The binder covers a largely helical surface of the DnaK suppressor protein from Actinomycetes. Two target helices offer a patch of small and nonpolar side chains bordered by glutamates and arginines, with an arginine-rich region alongside.

Target sequence: MRPCGVEARLVVMEHHPSAPLLDERRRALLDELARVDGELRTVREAKTDGTDDDEHDPEGATMSTQWSHATGLRSAVVLQLEEVDGALARIAAGTYGTCTRCGRPISAGRLEARPSAPLCIDCARGTTG

Starting design, a 64-residue minibinder: NPDPNPENSPEYRYIKRIKRERERMKRFFKRKIEEAEKRGASLDELLFLRLMAPLVDQYFLNLI

Predicted complex (target, then binder):
């Protein structure tokens, strides 16, 4: 009895040349997400405890600014994770390296620089003549 | 389809330049964060630097 589709997909993922780069990137993004989530908890706890006694700050800004920067950072990380996860899914489906918009190949140079890229450069730059 | 001299294609040269500038900016932010940590910078300054690094990186990634 032979293993079937699940084992074959795992072998494809394991041997694909971009999979290690994408996995490494994914791990780094997950680490950053965990770190920023911890920082968001710290900022929230300081606000609710009233430990930041900064009534002379005319911007009213220190905890609000920290919250804005941390939530912005978190949003940036999540978007990058979604792109990386999309690329890993395309490896598993056998469609990695094909522009998800037009179906043409994404150049090797573009994929070397941005292994997670979902689009060829023409589609990434929008409508062309 | 192999180009006999792919390093001369406009696309290859553009992508290589963007990669180099992207790497330079990644080193710049790493250095700025390390310097700020050594100074004992506030959590706000450290969060701002950490936010800017991936935003600048994403800017370059959107060019290639």
């Amino acid at each position: 009895m032979r293993p079937c589709g699940v084992e074959a997909r795992l072998v494809v993922m394991e041997h694909h040349p971009s999979a290690p780069l994408l996995d490494e990137r994914r791990r780094a993004l997950l680490d950053e997400l965990a770190r920023v989530d911890g920082e968001l908890r710290t900022v929230r706890e300081a606000k609710t405890d009233g430990t930041d006694d900064d009534e002379h700050d005319p911007e009213g800004a220190t905890m609000s600014t920290q919250w804005s920067h941390a939530t912005g950072l978190r949003s940036a990380v999540v978007l990058q994770l979604e792109e990386v996860d999309g690329a890993l899914a395309r490896i598993a489906a056998g469609t990695y390296g094909t522009c998800t918009r037009c179906g043409r190949p994404i150049s090797a140079g573009r994929l070397e620089a941005r292994p997670s890229a979902p689009l060829c450069i023409d589609c990434a730059r929008g409508t062309t003549g | 389809n192999p180009d006999p001299n792919p390093e001369n294609s406009p696309e290859y040269r553009y992508i290589k330049r963007i990669k180099r500038e992207r790497e330079r900016m990644k080193r710049f932010f790493k250095r700025k964060i390390e310097e700020a940590e050594k100074r004992g910078a506030s959590l706000d300054e450290l969060l701002f630097l950490r936010l800017m690094a991936p935003l600048v990186d994403q800017y370059f990634l959107n060019l290639i």

Every structure and binding effect described here was computed, not measured.

At the start, the binder's second helix laid L47, F48 and L51 along the target stretch from Q66 to L73, while its R50 bridged to target E32 and E39. Binder L61 and I64, helped by the first helix, engaged the target region from G109 to R114.

## Round 1: D3P and K26Q

If I had to sum up the prediction for D3P with K26Q in a word, it'd be "better". Neither binder position, 3 in the opening loop or 26 in the first helix, held a lasting target contact before or after. Binder P54 newly settled against target A76, but the contacts gave no direct explanation. This became the working design.

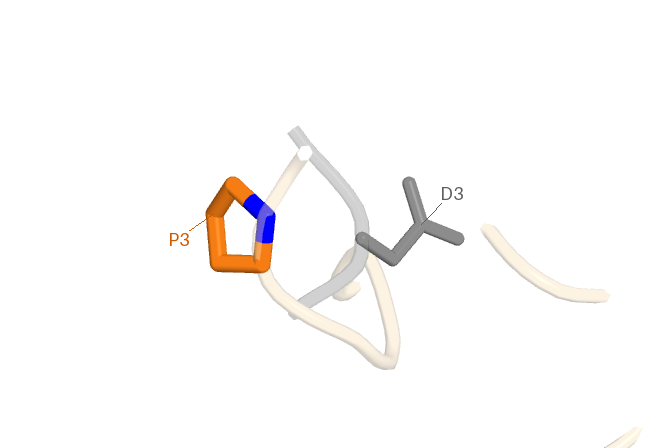
D3P, with the old side chain in gray laid onto the new pose and the new one in orange; target residues, blue in other close-ups, are too distant to be drawn. Each close-up shows one of several predicted models, with close polar atoms joined by dashes; the text follows the consensus of the predictions, so the two can differ.

## Round 2: P3D

Against the target, the P3D variant was predicted to perform on par with the working design. Neither proline nor aspartate engaged the target from this loop, and the tie suggested that K26Q had supplied the earlier gain. The working design kept P3.

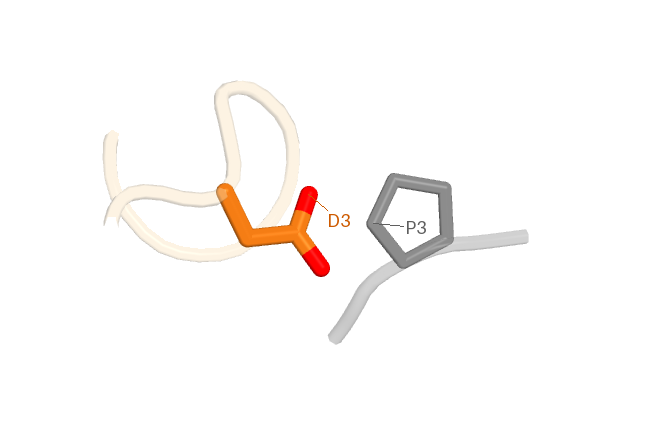
P3D, with no target residue near enough to be drawn.

## Round 3: R50D

In terms of predicted binding, R50D made the binder far inferior to the working design. From the second helix, the arginine had formed salt bridges with target E32 and E39 and lain against L73 and, despite their like charge, R35. The variant could not be placed reliably. Aspartate probably both lacked the reach and repelled the glutamates, and R50 stayed.

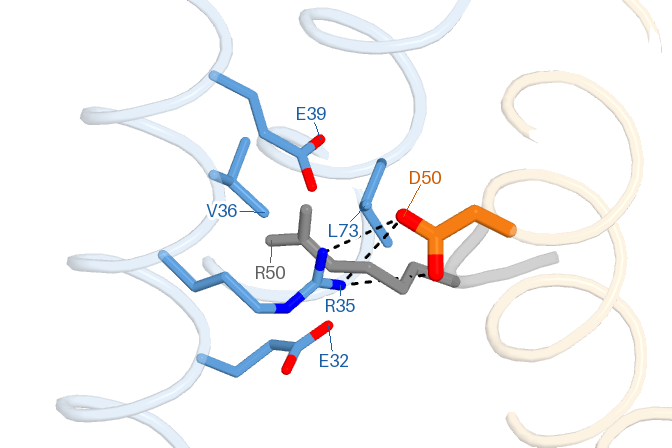
R50D with target E32, R35, V36, E39 and L73.

## Round 4: R50Y

With R50Y, computed binding came out much weaker than for the working design. Tyrosine offered bulk without a negative charge, yet no dependable binding mode emerged. I read this as a sign that losing the salt bridges to target E32 and E39 was damaging enough. The mutation was dropped.

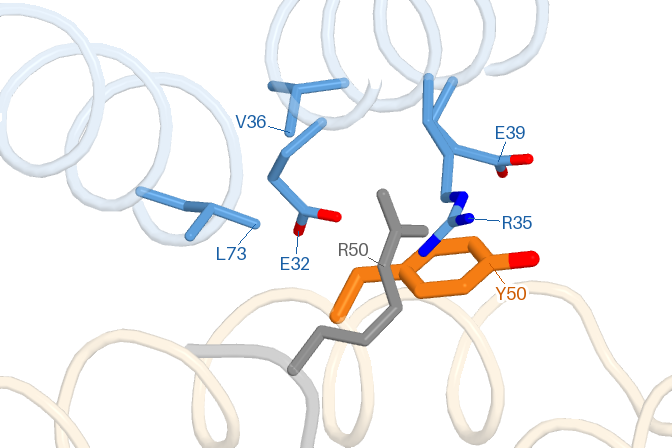
R50Y with target E32, R35, V36, E39 and L73.

## Round 5: L47I and I64T

Put briefly, the prediction for L47I with I64T was much worse. Binder L47 had rested on target Q66 and A70, while the terminal I64 touched A113 and hydrogen-bonded through its backbone to R110. The variant's placement was uncertain. Branching near the backbone may have fitted poorly at 47, or threonine may have offered too little nonpolar surface at 64. Neither was kept.

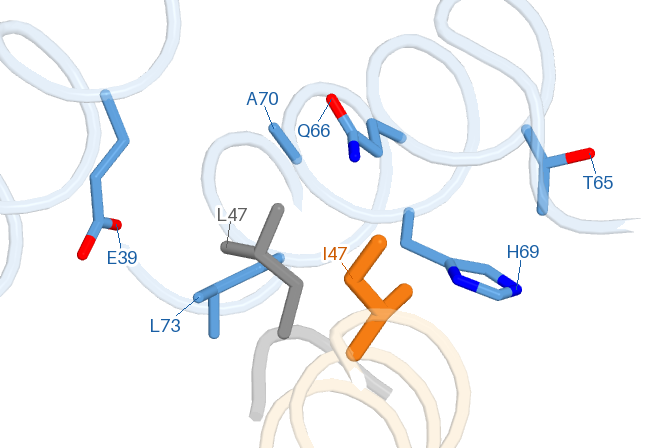
L47I laid onto the earlier pose, with target E39, Q66, H69 and A70 among the residues drawn.

## Round 6: Y12L and Q58I

The variant carrying Y12L and Q58I performed better against the target than the working design in the prediction. Binder Q58 had only grazed target Q80 and R114, whereas isoleucine nestled against A76, V77 and Q80, a partly nonpolar patch that plausibly suited it. In the first helix, position 12 merely traded a glancing contact with target E112 for one with G109.

The binder also shifted. Its E11 picked up target S107 and I121, and its L47 reached E39. In exchange, binder K19 lost its salt bridge to E112, R22 its hydrogen bond to A113, and L43 its contact with Q66. Both mutations were carried forward.

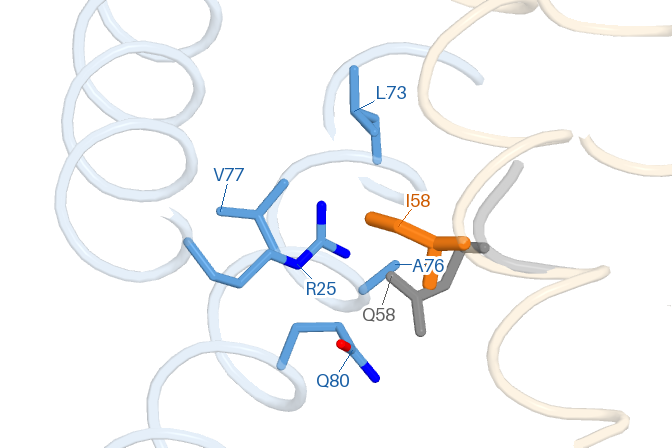
Q58I in the new pose, with target R25, L73, A76, V77 and Q80.

## Round 7: D44L and I64R

For binding the target, D44L with I64R was modelled as far inferior to the working design. Binder D44 had met target T62 and Q66, and I64 had lain against A113 and R114; afterwards there was no convincing complex. An arginine near target R110 and R114 could well have been repelled, though the leucine may also have contributed. Both were discarded.

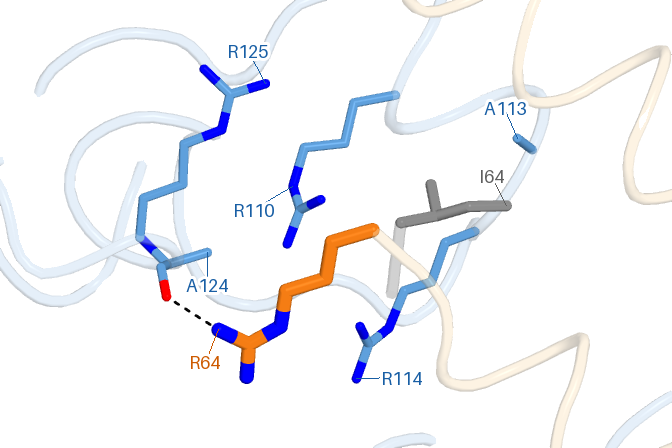
I64R with target R110, A113, R114, A124 and R125.

## Round 8: L47M and I58Q

With L47M and I58Q, predicted binding came out far weaker than for the working design. Binder L47 had contacted target E39 and Q66, and I58 had covered A76, V77 and Q80. The variant found no well-defined position and was set aside. Both mutations introduced more flexible side chains, one of them polar, but this round could not apportion the loss.

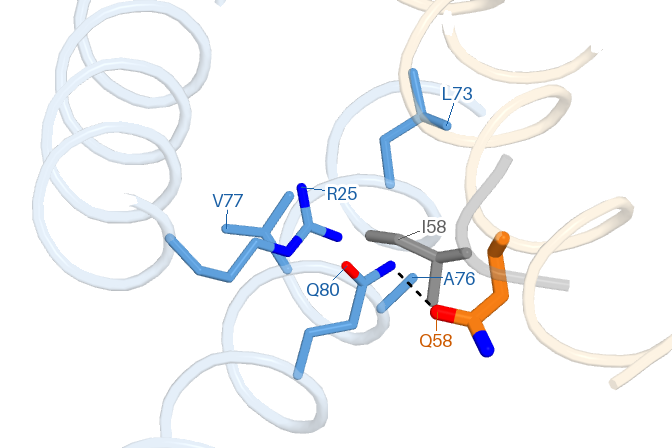
I58Q with target R25, L73, A76, V77 and Q80.

## Round 9: K19W and L47N

My short summary of the prediction for K19W with L47N would be "far worse". Binder K19 had leaned on target A113, and L47 on E39 and Q66; the variant gave no trustworthy arrangement. Tryptophan may have been too bulky, and asparagine is polar and a poorer helix former than leucine. Neither was retained.

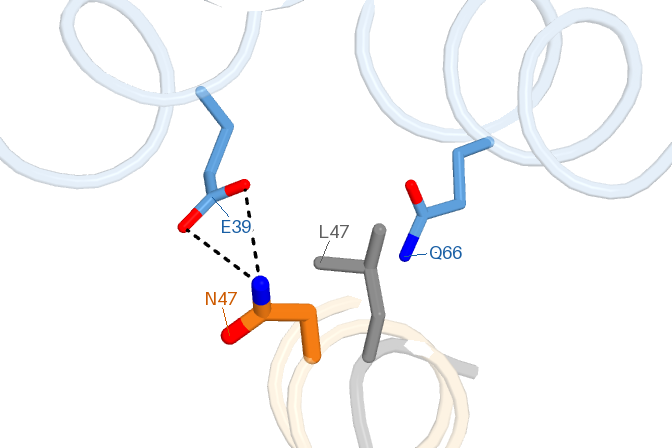
L47N with target E39 and Q66.

## Round 10: L55G and N62Y

Against the target, the L55G and N62Y variant was expected to perform much worse than the working design. In the second helix, L55 had sat against target L73, and N62 had hydrogen-bonded to Q80 and R114. The binder could no longer be positioned with confidence. Glycine may have loosened the helix, or tyrosine disrupted those hydrogen bonds. The working design stood.

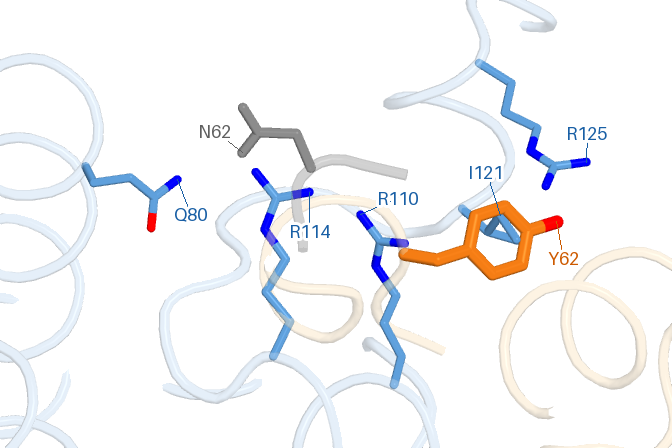
N62Y laid onto the earlier pose, with target Q80, R110, R114, I121 and R125.

## Round 11: L12Y

In computed binding, the reversion L12Y left the binder far inferior to the working design. Leucine had only brushed target G109, and tyrosine made no persistent contact, so the local picture explained little. The pose moved, however: binder E11 lost target S107 and I121, and I15 lost R110, while contacts formed with target R35, T65 and Q66. L12 stayed, its benefit apparently indirect.

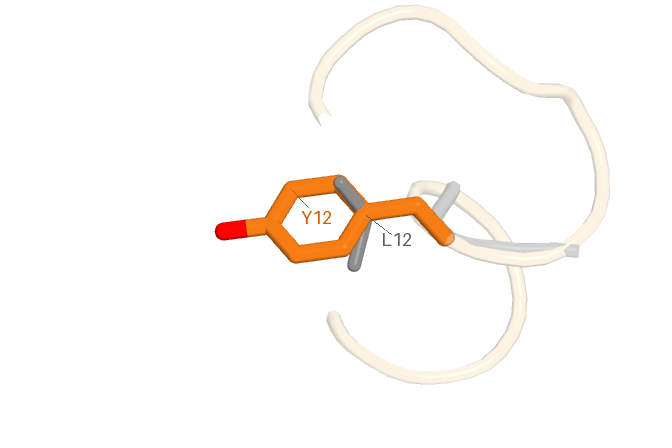
L12Y, with no target residue close enough to appear.

## Round 12: I58Q

With I58Q alone, modelled binding came out much weaker than for the working design. Glutamine gave up the packing against target A76 and V77 and just skimmed Q80 and R114. As the binder shifted, its R50 regained a salt bridge to target E32, but L51, P54 and L55 lost target A70, E32 and L73, respectively. I58 was kept, and I inferred that it helped seat the second helix. Both mutations from round 6 evidently mattered.

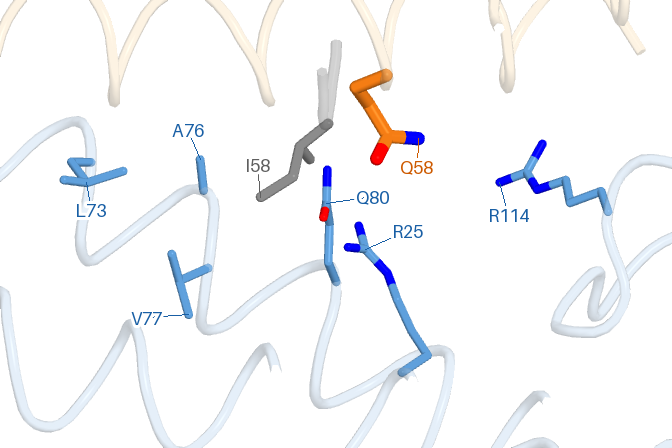
I58Q with target R25, L73, A76, V77, Q80 and R114.

## Round 13: Y14I and F48R

In a word, the prediction for Y14I with F48R was "worse". Binder Y14 had lain against target I121, and F48 against H69. Isoleucine lost the former contact, and arginine kept only a trace of the latter. Either aromatic ring may have supplied useful packing surface, and both stayed in the working design.

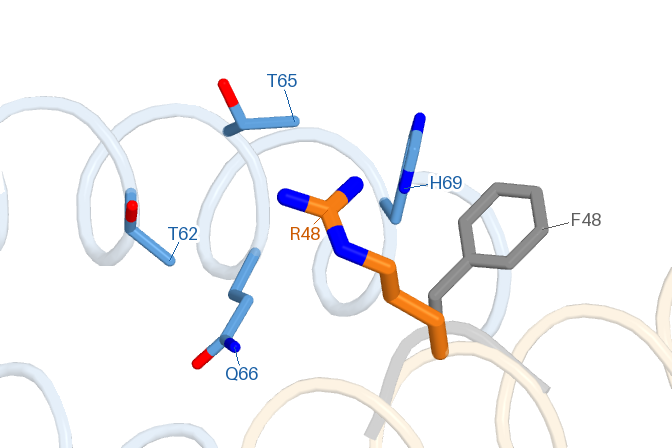
F48R with target T62, T65, Q66 and H69.

## Round 14: R50F and I64M

The R50F and I64M variant was predicted to perform far worse against the target than the working design. In that design's pose, binder R50 made just a backbone hydrogen bond to target R35, while I64 held R110, A113 and R114. The variant had no reliable placement and was dropped. This echoed the earlier replacements of R50, but lost salt bridges could not readily explain it, and methionine may have shared the blame.

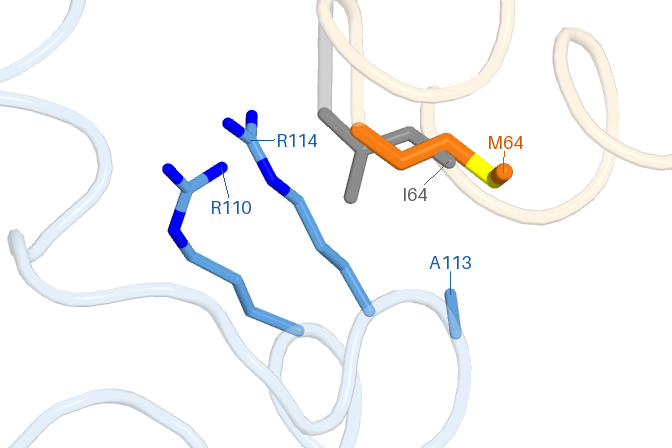
I64M with target R110, A113 and R114.

## Round 15: D44S and L63E

In terms of expected binding, D44S with L63E made the binder inferior to the working design. Early in the second helix, serine hydrogen-bonded to target Q66 but lacked aspartate's contact with T62. At the far end, position 63 engaged the target in neither form. The lost packing or the relocated negative charge might have been responsible, and neither mutation was adopted.

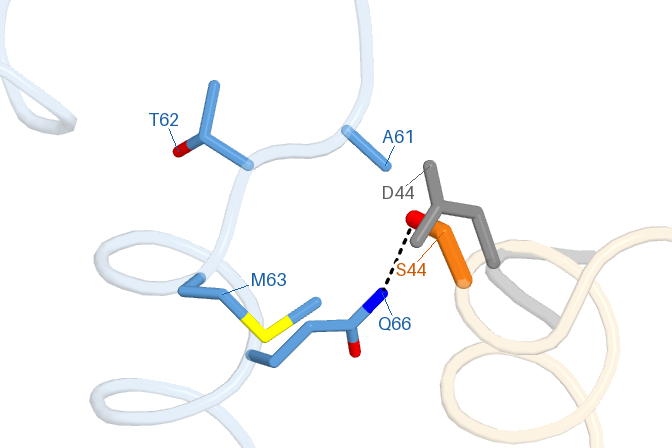
D44S with target A61, T62, M63 and Q66.

## Round 16: P54V

With P54V, predicted binding came out stronger than for the working design. Proline, in the middle of the second helix, had touched target E32 and L73; valine lay against L73 and A76. It probably matched that nonpolar patch better, and it restored a backbone amide hydrogen that could regularize the helix.

The pose shifted again. Binder E37 gained a salt bridge with target R35, L43 met E39, and D44 settled against Q66, while binder E11 let go of S107 and I121, and L47 of E39. V54 joined the working design.

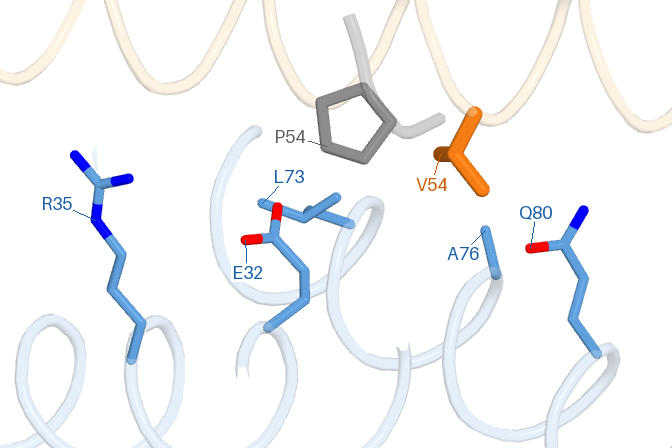
P54V with target E32, R35, L73, A76 and Q80.

## Round 17: R22W and I64F

If I had to sum up R22W with I64F, the computed verdict would be "much worse". Tryptophan removed the like-charge pairing of binder R22 with target R25, but scarcely reached A113. Phenylalanine preserved the backbone hydrogen bond to target R110 and the contact with A113, yet lost R114. Either ring may have fitted poorly, although these modest changes hardly explained so large a drop. Both were discarded.

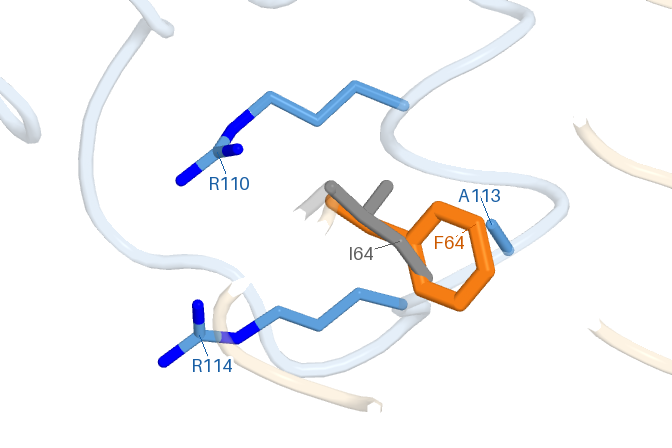
I64F with target R110, A113 and R114.

## Round 18: E37D

Against the target, the E37D variant was modelled as performing on par with the working design. The shorter side chain, in the first helix, lost the salt bridge to target R35, which suggested that this pairing contributed little. E37 remained.

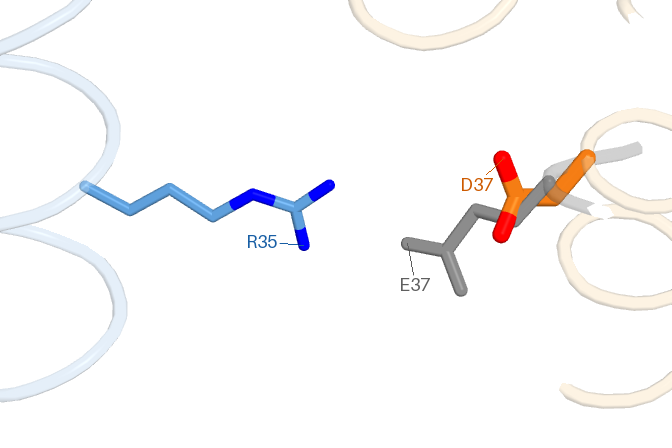
E37D with target R35.

## Round 19: R50W and D57Q

As for predicted binding, R50W with D57Q made the binder far inferior to the working design. Binder R50 had been bridging target E32 and E39, and D57 had paired with R25. With both charges removed, no credible complex emerged. The lost salt bridges were a likely cause, although the effect of D57Q could not be separated. Neither mutation was kept.

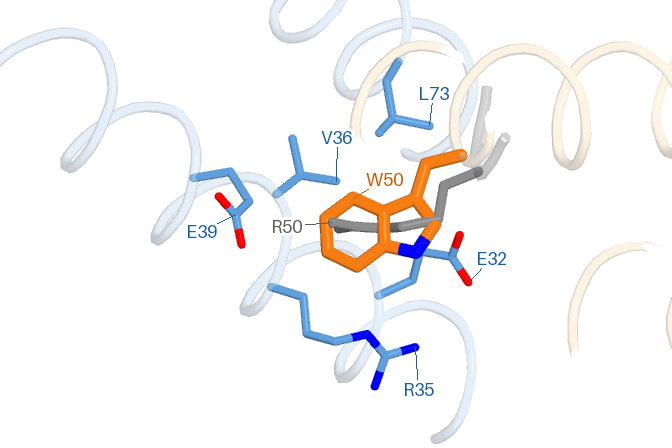
R50W with target E32, R35, V36, E39 and L73.

## The resulting design

The best design was that of round 16, carrying D3P, Y12L, K26Q, P54V and Q58I. It was predicted to bind far better than the start, with a confidently modelled interface.

Final sequence: NPPPNPENSPELRYIKRIKRERERMQRFFKRKIEEAEKRGASLDELLFLRLMAVLVDIYFLNLI

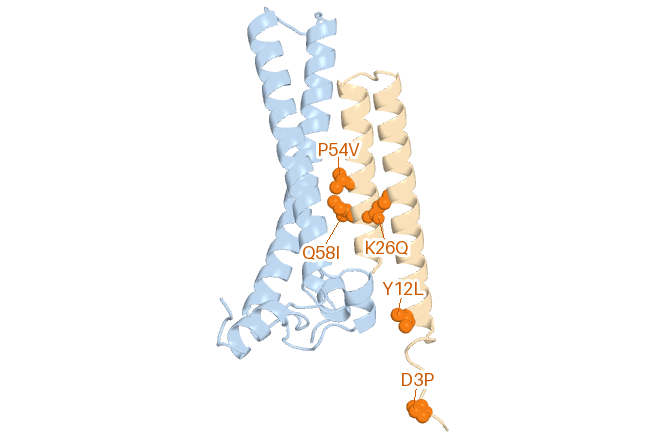
The whole final complex, with the target in pale blue, the binder in pale orange and side chains that differ from the start as orange spheres.

## What this target wants

The predictions favored a helix presenting a nonpolar face to the target from Q66 to Q80, through binder L47, F48, L51, V54 and I58. The clearest evidence was for valine over proline at 54 and isoleucine over glutamine at 58, both beside target A76. They also favored arginine at binder position 50, within reach of target E32 and E39; acidic and aromatic replacements there were the things most clearly to avoid.

Binder L47, and I64 against target A113 and R114, looked worth preserving, since every variant that changed either fared much worse, though always with a second mutation. The same caveat applied to the thinner evidence for keeping aromatics at 14 and 48, aspartates at 44 and 57, L55 and N62. The salt bridge from binder E37 appeared dispensable, whereas the predictions favored L12 and, by inference, Q26, despite their having little or no direct contact with the target.